# Substitutions in a minibinder against ribosomal RNA large subunit methyltransferase H

A loop phenylalanine, contacted by two helices of the starting binder, marked the site on ribosomal RNA large subunit methyltransferase H from Bacillota. All structures were modelled, and every effect on binding was a computational judgment, not a measurement.

Target sequence: MKITIVCAGKIKEKYLRDGIAEYEKRLRPYADLRTIEITEERMKDKPSAAEKTETIRREGERLAAQVPQGAYIIVLDVGGAALSSEELSAKIDHLAVTGESHIVFLIGGPFGLADELRYRADLRLSFSHFTFPHQLIRLFLLEQIYRSFKISRGEPYHL

Starting 64-residue binder: GSERERRKKFAENVKREAVSHYQERNGLESLSEEQLKEIFRELHNIMPGYFEDEDLDDFVRKFQ

Folding the sequences together gives this model.
Amino acid sequence: MKITIVCAGKIKEKYLRDGIAEYEKRLRPYADLRTIEITEERMKDKPSAAEKTETIRREGERLAAQVPQGAYIIVLDVGGAALSSEELSAKIDHLAVTGESHIVFLIGGPFGLADELRYRADLRLSFSHFTFPHQLIRLFLLEQIYRSFKISRGEPYHL
Amino acid sequence: GSERERRKKFAENVKREAVSHYQERNGLESLSEEQLKEIFRELHNIMPGYFEDEDLDDFVRKFQ
């Protein structure tokens, strides 16, 4: 199974980079995992609604450019489906069995994800209706992917 | 061991980041007990391995 995470912006905090690296190491036996970080737009102090919309659009174009043809597209969206770890695990298993060899997860920037990408998505996924910083969303995603493989294989979860 | 300590420090940083983000987003200097409980429940639900041993009351006291 090939999994690509396409996200806006870099991880700024060392503790997050270290935590993400640990998940990537633990995921190595389960999936071919790749992360692509697109450039985040610079933000003004008080961006207007129009400036936010333009930022979202430009970031969306950069994210879309990294999506391979034929991949199953999952966007992370606060308004998306709230799947349990078991439901997400079953979804990933189903995709593998039906011949989907590549899953792409999209994570937008601080202002959100372009509507065009939401409409292109095969699944809109939410981890919580509660708003978290977008850098933590990368961490949460890796946790849930890891849990999905542990559940799928009937293995004890260990951090 | 040192692995247990690294995991505790990591979880501490995640908690701090989540609380700080909520404060900044809402222009708040402090959070209510109910707001902290909500953050804790969401973190526990998303990352149970890092927070399964943590007491909700201890979390609230720490960040109030």
């Amino acid at each position: 199974m090939k999994i690509t995470i396409v996200c806006a912006g870099k991880i700024k905090e060392k503790y997050l980079r270290d935590g993400i690296a640990e998940y990537e190491k633990r995921l190595r036996p389960y999936a071919d995992l790749r992360t692509i970080e697109i450039t985040e737009e610079r933000m003004k102090d008080k961006p207007s609604a129009a400036e936010k919309t333009e930022t979202i659009r430009r970031e969306g174009e950069r994210l879309a450019a990294q999506v391979p043809q034929g991949a199953y597209i999952i966007v992370l969206d606060v308004g998306g489906a709230a799947l349990s770890s078991e439901e997400l695990s079953a979804k990933i298993d189903h995709l593998a069995v039906t011949g989907e060899s590549h899953i792409v997860f999209l994570i937008g920037g601080p202002f959100g994800l372009a509507d065009e990408l939401r409409y292109r998505a095969d699944l809109r996924l939410s981890f919580s209706h509660f708003t978290f910083p977008h850098q933590l969303i990368r961490l949460f995603l890796l946790e849930q992917i890891y849990r999905s493989f542990k559940i799928s294989r009937g293995e004890p979860y260990h951090l | 061991g040192s692995e247990r300590e690294r995991r505790k420090k990591f979880a501490e940083n995640v908690k701090r980041e989540a609380v700080s983000h909520y404060q900044e987003r809402n222009g708040l200097e402090s959070l209510s007990e109910e707001q902290l409980k909500e953050i804790f429940r969401e973190l526990h639900n998303i990352m149970p391995g890092y927070f399964e041993d943590e007491d909700l009351d201890d979390f609230v006291r720490k960040f109030q």

That residue, the target's Phe132, lay near its Phe130 and Pro133. Target helices added Tyr15, Leu136, Leu139 and Phe140, with Glu143 and Arg147 facing the loop after binder helix 2. Each step altered the parent, meaning the best design so far, which changed only when a variant surpassed it.

## Y22L/I46R

Binder Tyr22 rested on target Phe130, and binder Ile46 on target Phe127, Phe132 and Phe140. The variant was predicted to fall far behind the parent. Leu22 kept its contact, while Arg46 hydrogen-bonded to the Phe127 backbone but left Phe132. A charge among aromatic rings was plausibly costly, although neither substitution was isolated.

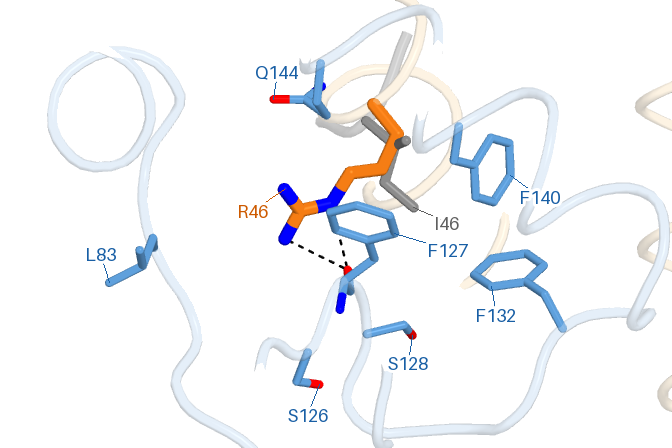
I46R beside target Phe127, Phe132 and Phe140, with the old side chain gray, the new one orange and target residues blue. Only one of the repeated predictions is pictured each time, with dashes for its possible hydrogen bonds; the description keeps to bonds found in a majority of the models.

## E17A/M47E

Binder Glu17 lay against target Pro133 and Leu136, and binder Met47 against target Tyr23, Leu139, Phe140 and Glu143. Predicted binding held steady. Ala17 only grazed the target. Glu47 formed a salt bridge with target Arg147 but approached the like-charged Glu143, while binder Val14 and Tyr50 gained contact with Phe140. Gains and losses may have cancelled.

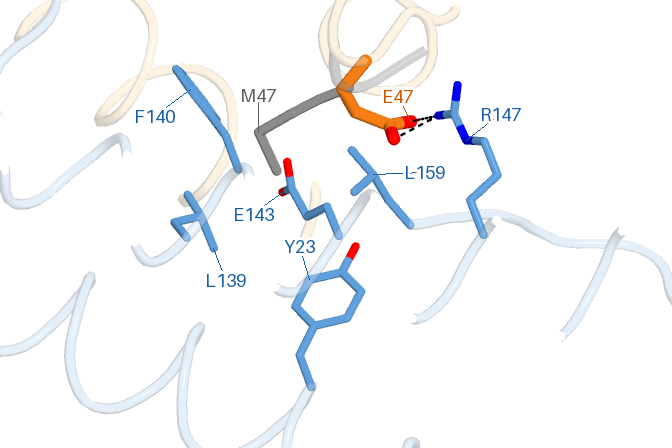
M47E with target Tyr23, Phe140, Glu143 and Arg147.

## N13F

Binder Asn13, in helix 1, touched target Tyr15 and made a backbone hydrogen bond to it. The variant was expected to associate less readily than the parent. Phe13 spread across target Glu13, Tyr15 and Leu16, but the hydrogen bond vanished and binder Glu17 left target Leu136. The ring may have disturbed how the helix sat.

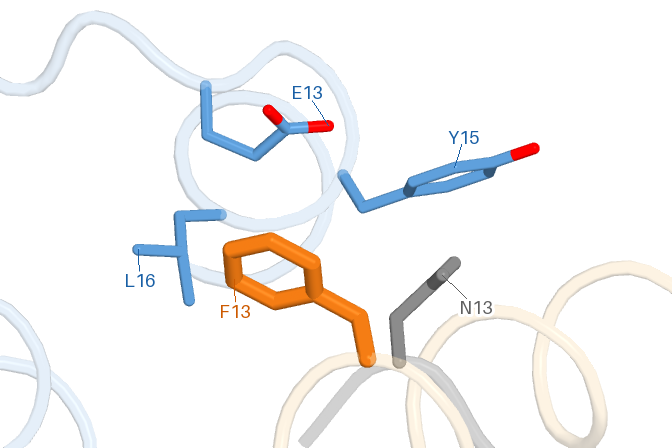
N13F with target Glu13, Tyr15 and Leu16.

## D53E

Binder Asp53, in helix 3, had no stable contact with the target. The substitution improved predicted affinity and was carried forward. Glu53 also stayed clear of the target, so contacts offered no explanation. Glutamate generally suits helices better than aspartate does, and may have steadied the fold.

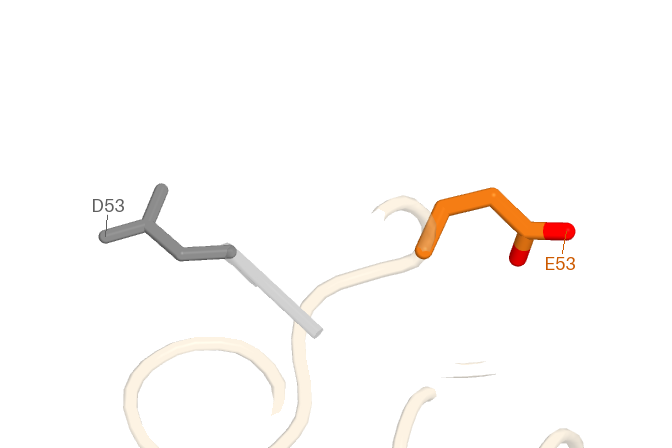
D53E, with the old binder overlaid on the new pose and no target residue close enough to draw.

## E42K

Binder Glu42, in helix 2, hydrogen-bonded to target Ser128 and leaned on Phe130 and Phe132. The variant came out behind the parent in the prediction. Lys42 kept the aromatic contacts but not the hydrogen bond. That loss, the reversed charge or both could have been responsible.

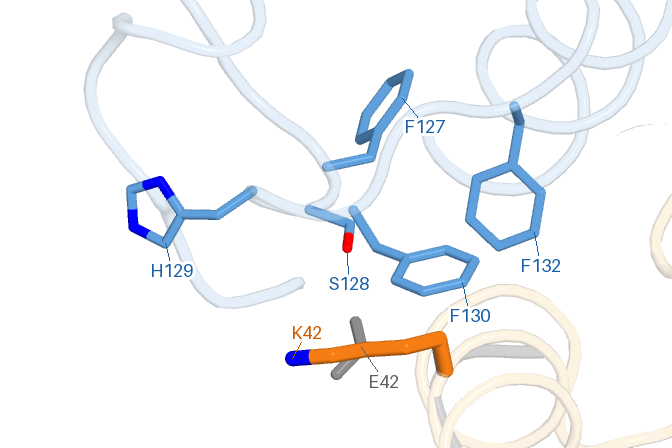
E42K with target Ser128, Phe130 and Phe132.

## Y50E

In the parent, the binder's loop residue Tyr50 only brushed target Tyr23 and Arg26. Modelled binding deteriorated. Glu50 barely reached Tyr23 and formed no salt bridge with Arg26. Such faint contacts explained little, though the ring may have supported the binder's loop.

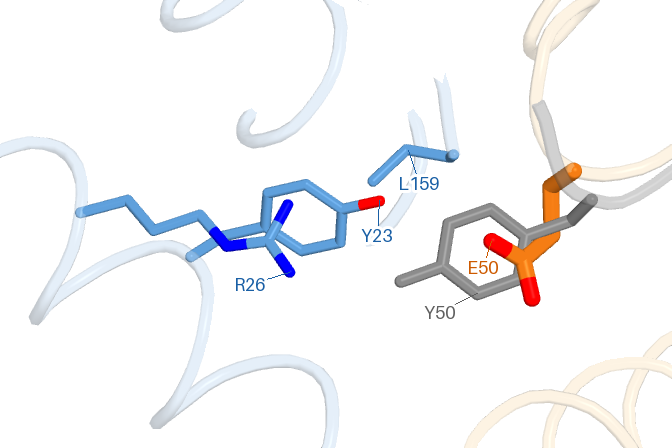
Y50E with target Tyr23, Arg26 and Leu159.

## P48I

Binder Pro48, in the same loop, sat against target Arg147. The variant was predicted to associate less readily than the parent. Ile48 kept that contact and even added a backbone hydrogen bond to Arg147, which suggested that proline's backbone rigidity was worth more than the new bond.

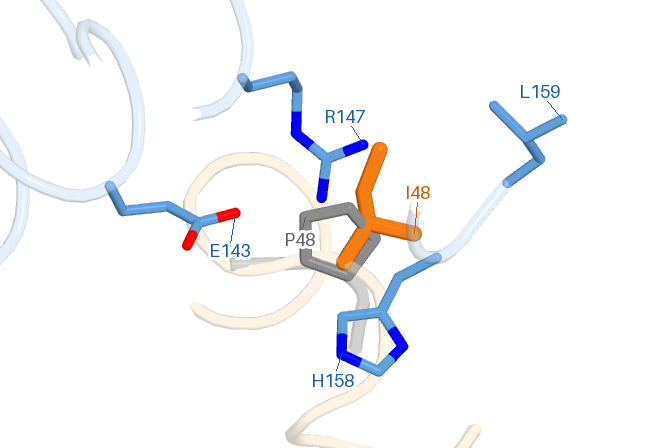
P48I with target Glu143, Arg147 and Leu159.

## E42D/P48D

Binder Glu42 engaged target Ser128, Phe130 and Phe132, and binder Pro48 met target Arg147. Together the substitutions compromised predicted affinity. The shorter Asp42 kept the Ser128 hydrogen bond but lost Phe132. Asp48 only skimmed Arg147, although binder Asn45 and Ile46 gained backbone hydrogen bonds to it. Either reduced reach or a looser loop could have contributed.

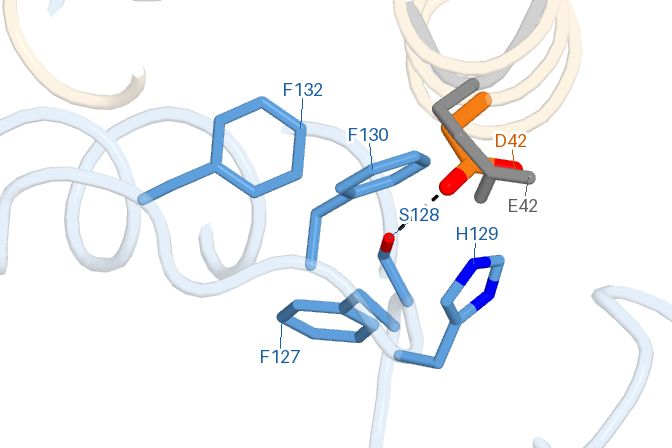
E42D with target Ser128, Phe130 and Phe132.

## A18K

Binder Ala18, in helix 1, pressed its methyl group against target Phe132. The variant was computed to fall far behind the parent. No reliable pose emerged, so the contacts of Lys18 could not be described. A long, charged side chain probably could not fit this tight, nonpolar spot.

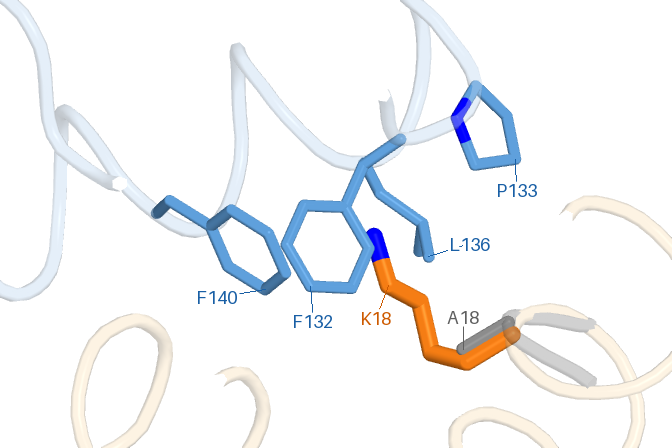
A18K, overlaid on the earlier design's pose, with target Phe132, Pro133, Leu136 and Phe140.

## P48V

This step again replaced binder Pro48, the neighbor of target Arg147. Predicted binding weakened. Val48 made only glancing contact with target Glu143, Arg147 and Leu159. Isoleucine had kept the Arg147 contact and also lost ground, so the likelier common cause was removal of the proline ring.

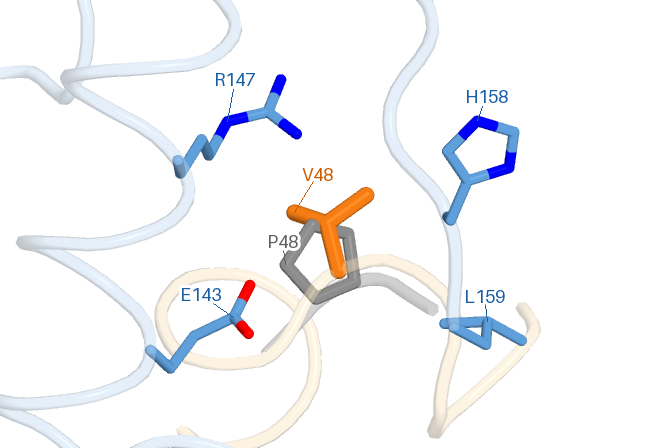
P48V with target Glu143, Arg147 and Leu159.

## R25Q/G49K

Binder Arg25, in helix 1, touched target Thr131, while the binder's loop residue Gly49 scarcely reached target His158. The variant was expected to associate more readily than the parent, and both substitutions were retained. Gln25 made no lasting contact, whereas Lys49 lay against target Tyr157 and Leu159. Packing by the long lysine chain was a plausible source of the gain, but credit could not be divided.

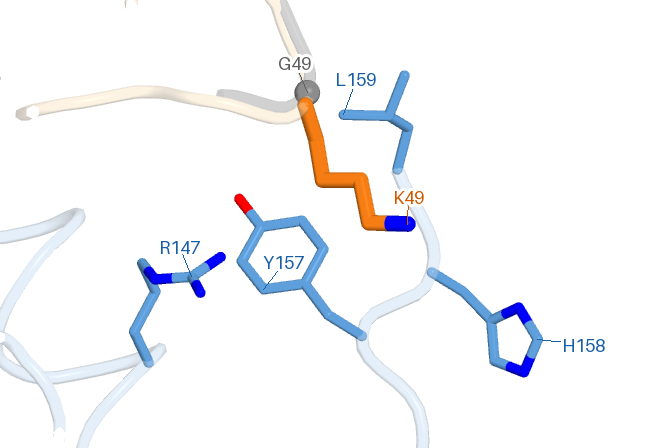
G49K with target Tyr157, His158 and Leu159.

## V14M

Binder Val14, in helix 1, contacted target Leu136. The substitution lowered computed affinity. Met14 met target Leu139 instead, while binder Glu17 lost target Pro133 and Leu136 and neared the like-charged Glu13. The longer side chain seemed to unsettle the surrounding fit.

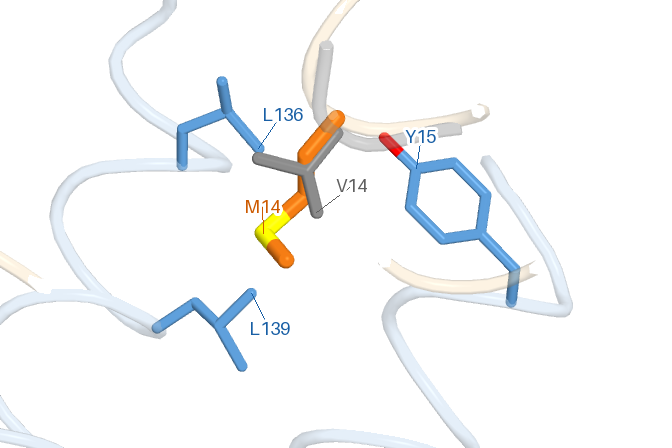
V14M with target Tyr15, Leu136 and Leu139.

## Y22F

Binder Tyr22, in helix 1, lay on target Phe130. The variant was predicted to finish level with the parent, which was kept. Phe22 preserved the contact, so the tyrosine hydroxyl appeared dispensable.

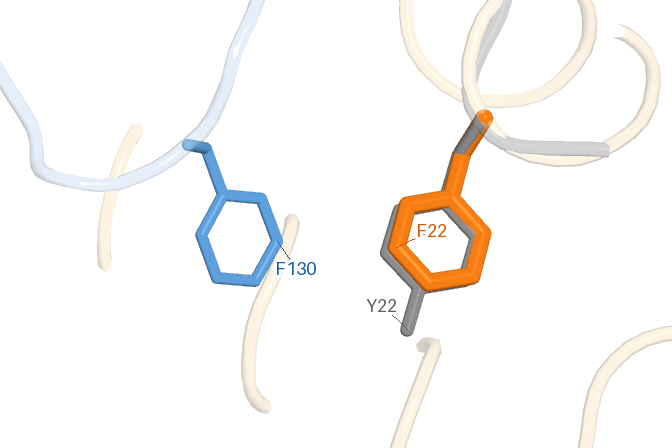
Y22F with target Phe130.

## E17L/E53A

Binder Glu17 touched target Pro133 and Leu136, while binder Glu53 had no stable target contact. Modelled binding stayed about the same. Leu17 kept both contacts, Ala53 remained clear, and binder Asn13 regained its backbone hydrogen bond to target Tyr15. Neither charge seemed essential, barring offsetting effects. Alanine also favors helices, consistent with a structural role for position 53.

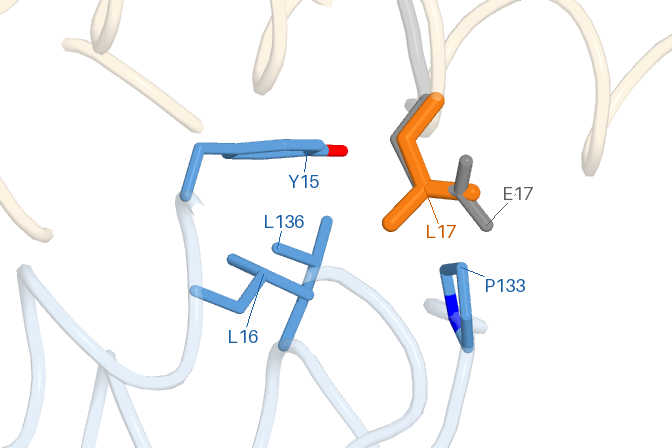
E17L with target Pro133 and Leu136.

## R7I/E42L

Binder Arg7 touched target Leu159 and hydrogen-bonded to its backbone, but sat near the like-charged target Arg26. Binder Glu42 engaged target Ser128, Phe130 and Phe132. The variant was predicted to associate as readily as the parent. Ile7 and Leu42 kept the packing without the hydrogen bonds, while binder Ile39 and Leu43 lost Phe130 and Phe132, respectively. Relief of repulsion may have offset the losses, and the Ser128 bond was apparently not indispensable.

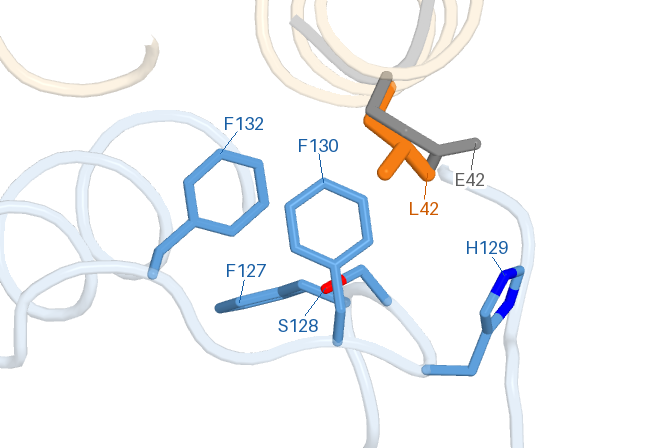
E42L with target Ser128, Phe130 and Phe132.

## N13W

Binder Asn13 rested against target Tyr15 in this parent. The substitution reduced predicted affinity. Trp13 reached target Glu13, Tyr15, Leu16 and Leu136, but binder Glu17 lost target Pro133 and binder Glu42 lost target Phe132. As with phenylalanine, a bulky ring seemed to gain local contact at the expense of the wider fit.

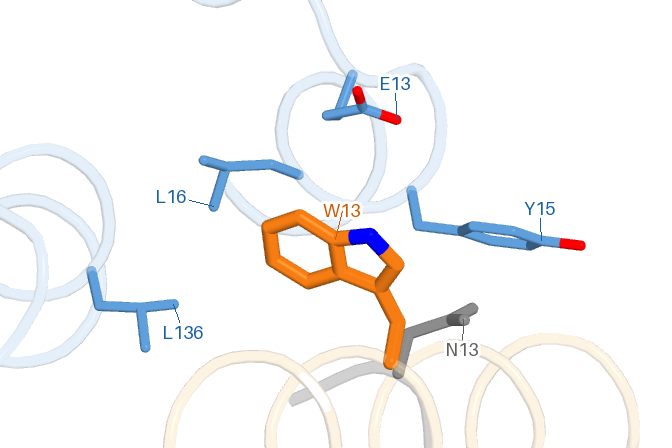
N13W with target Glu13, Tyr15, Leu16 and Leu136.

## K15Y

Binder Lys15, in helix 1, made no persistent contact with the target. The variant came out ahead in the prediction and became the parent. The new tyrosine did not engage the target either. However, binder Ile46 regained target Phe132, while binder Glu17 and Glu42 lost target Pro133 and Phe132, respectively. The benefit was presumably indirect, perhaps through packing within the binder.

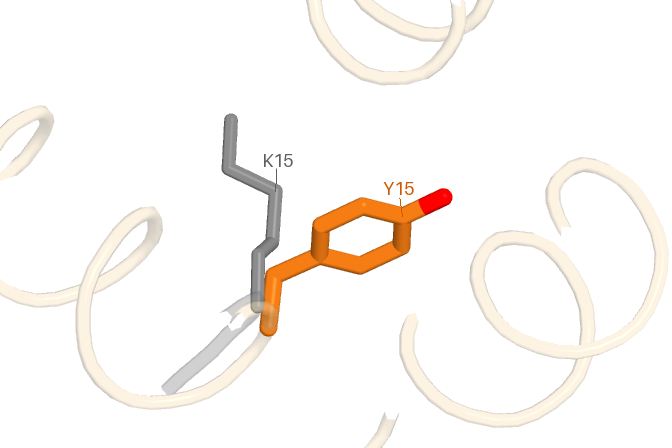
K15Y, with no target residue close enough to draw.

## N45D

Binder Asn45, in helix 2, only grazed target Gln144. Predicted binding was essentially unchanged, and the parent was kept. Asp45 remained equally peripheral, although binder Glu38 lost target Phe130. The added charge apparently had little to interact with.

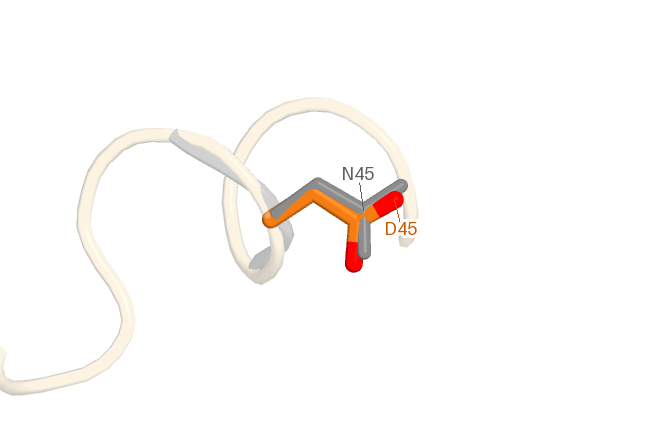
N45D, with no target residue close enough to draw.

## Final design and preferences of the site

The best design carried K15Y/R25Q/G49K/D53E. It had a confidently modelled interface and was predicted to bind far better than the starting design, although among the substituted residues only Lys49 contacted the target steadily.

Final sequence: GSERERRKKFAENVYREAVSHYQEQNGLESLSEEQLKEIFRELHNIMPKYFEEEDLDDFVRKFQ

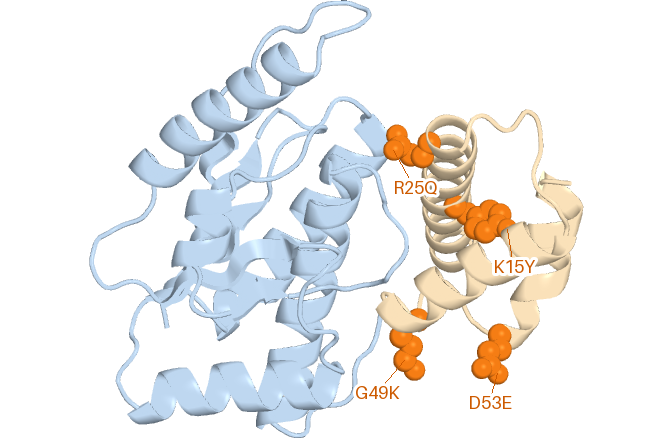
The final complex, with the target pale blue, the binder pale orange and side chains that differ from the start as orange spheres.

The predictions favored a close, nonpolar fit around target Phe130, Phe132 and Phe140. On the binder, this meant a small Ala18, hydrophobic Leu43 and Ile46, and either tyrosine or phenylalanine at position 22. Binder Phe10, His21 and Ile39 also carried the interface but were never varied. Near target Tyr15 and Leu136, the compact binder residues Asn13 and Val14 were preferred.

In the binder's loop, the predictions favored Pro48 against target Arg147, Tyr50 over glutamate, and Lys49 (introduced with Gln25) along target Tyr157 and Leu159. Away from the interface, binder Tyr15 and Glu53 outperformed the original residues. Binder positions 7, 17, 42 and 47 tolerated some changes, though only in paired substitutions.

The changes to avoid in the binder, according to the predictions, were lysine at 18 or 42, large rings at 13, methionine at 14, replacement of Pro48, and arginine at 46 combined with leucine at 22.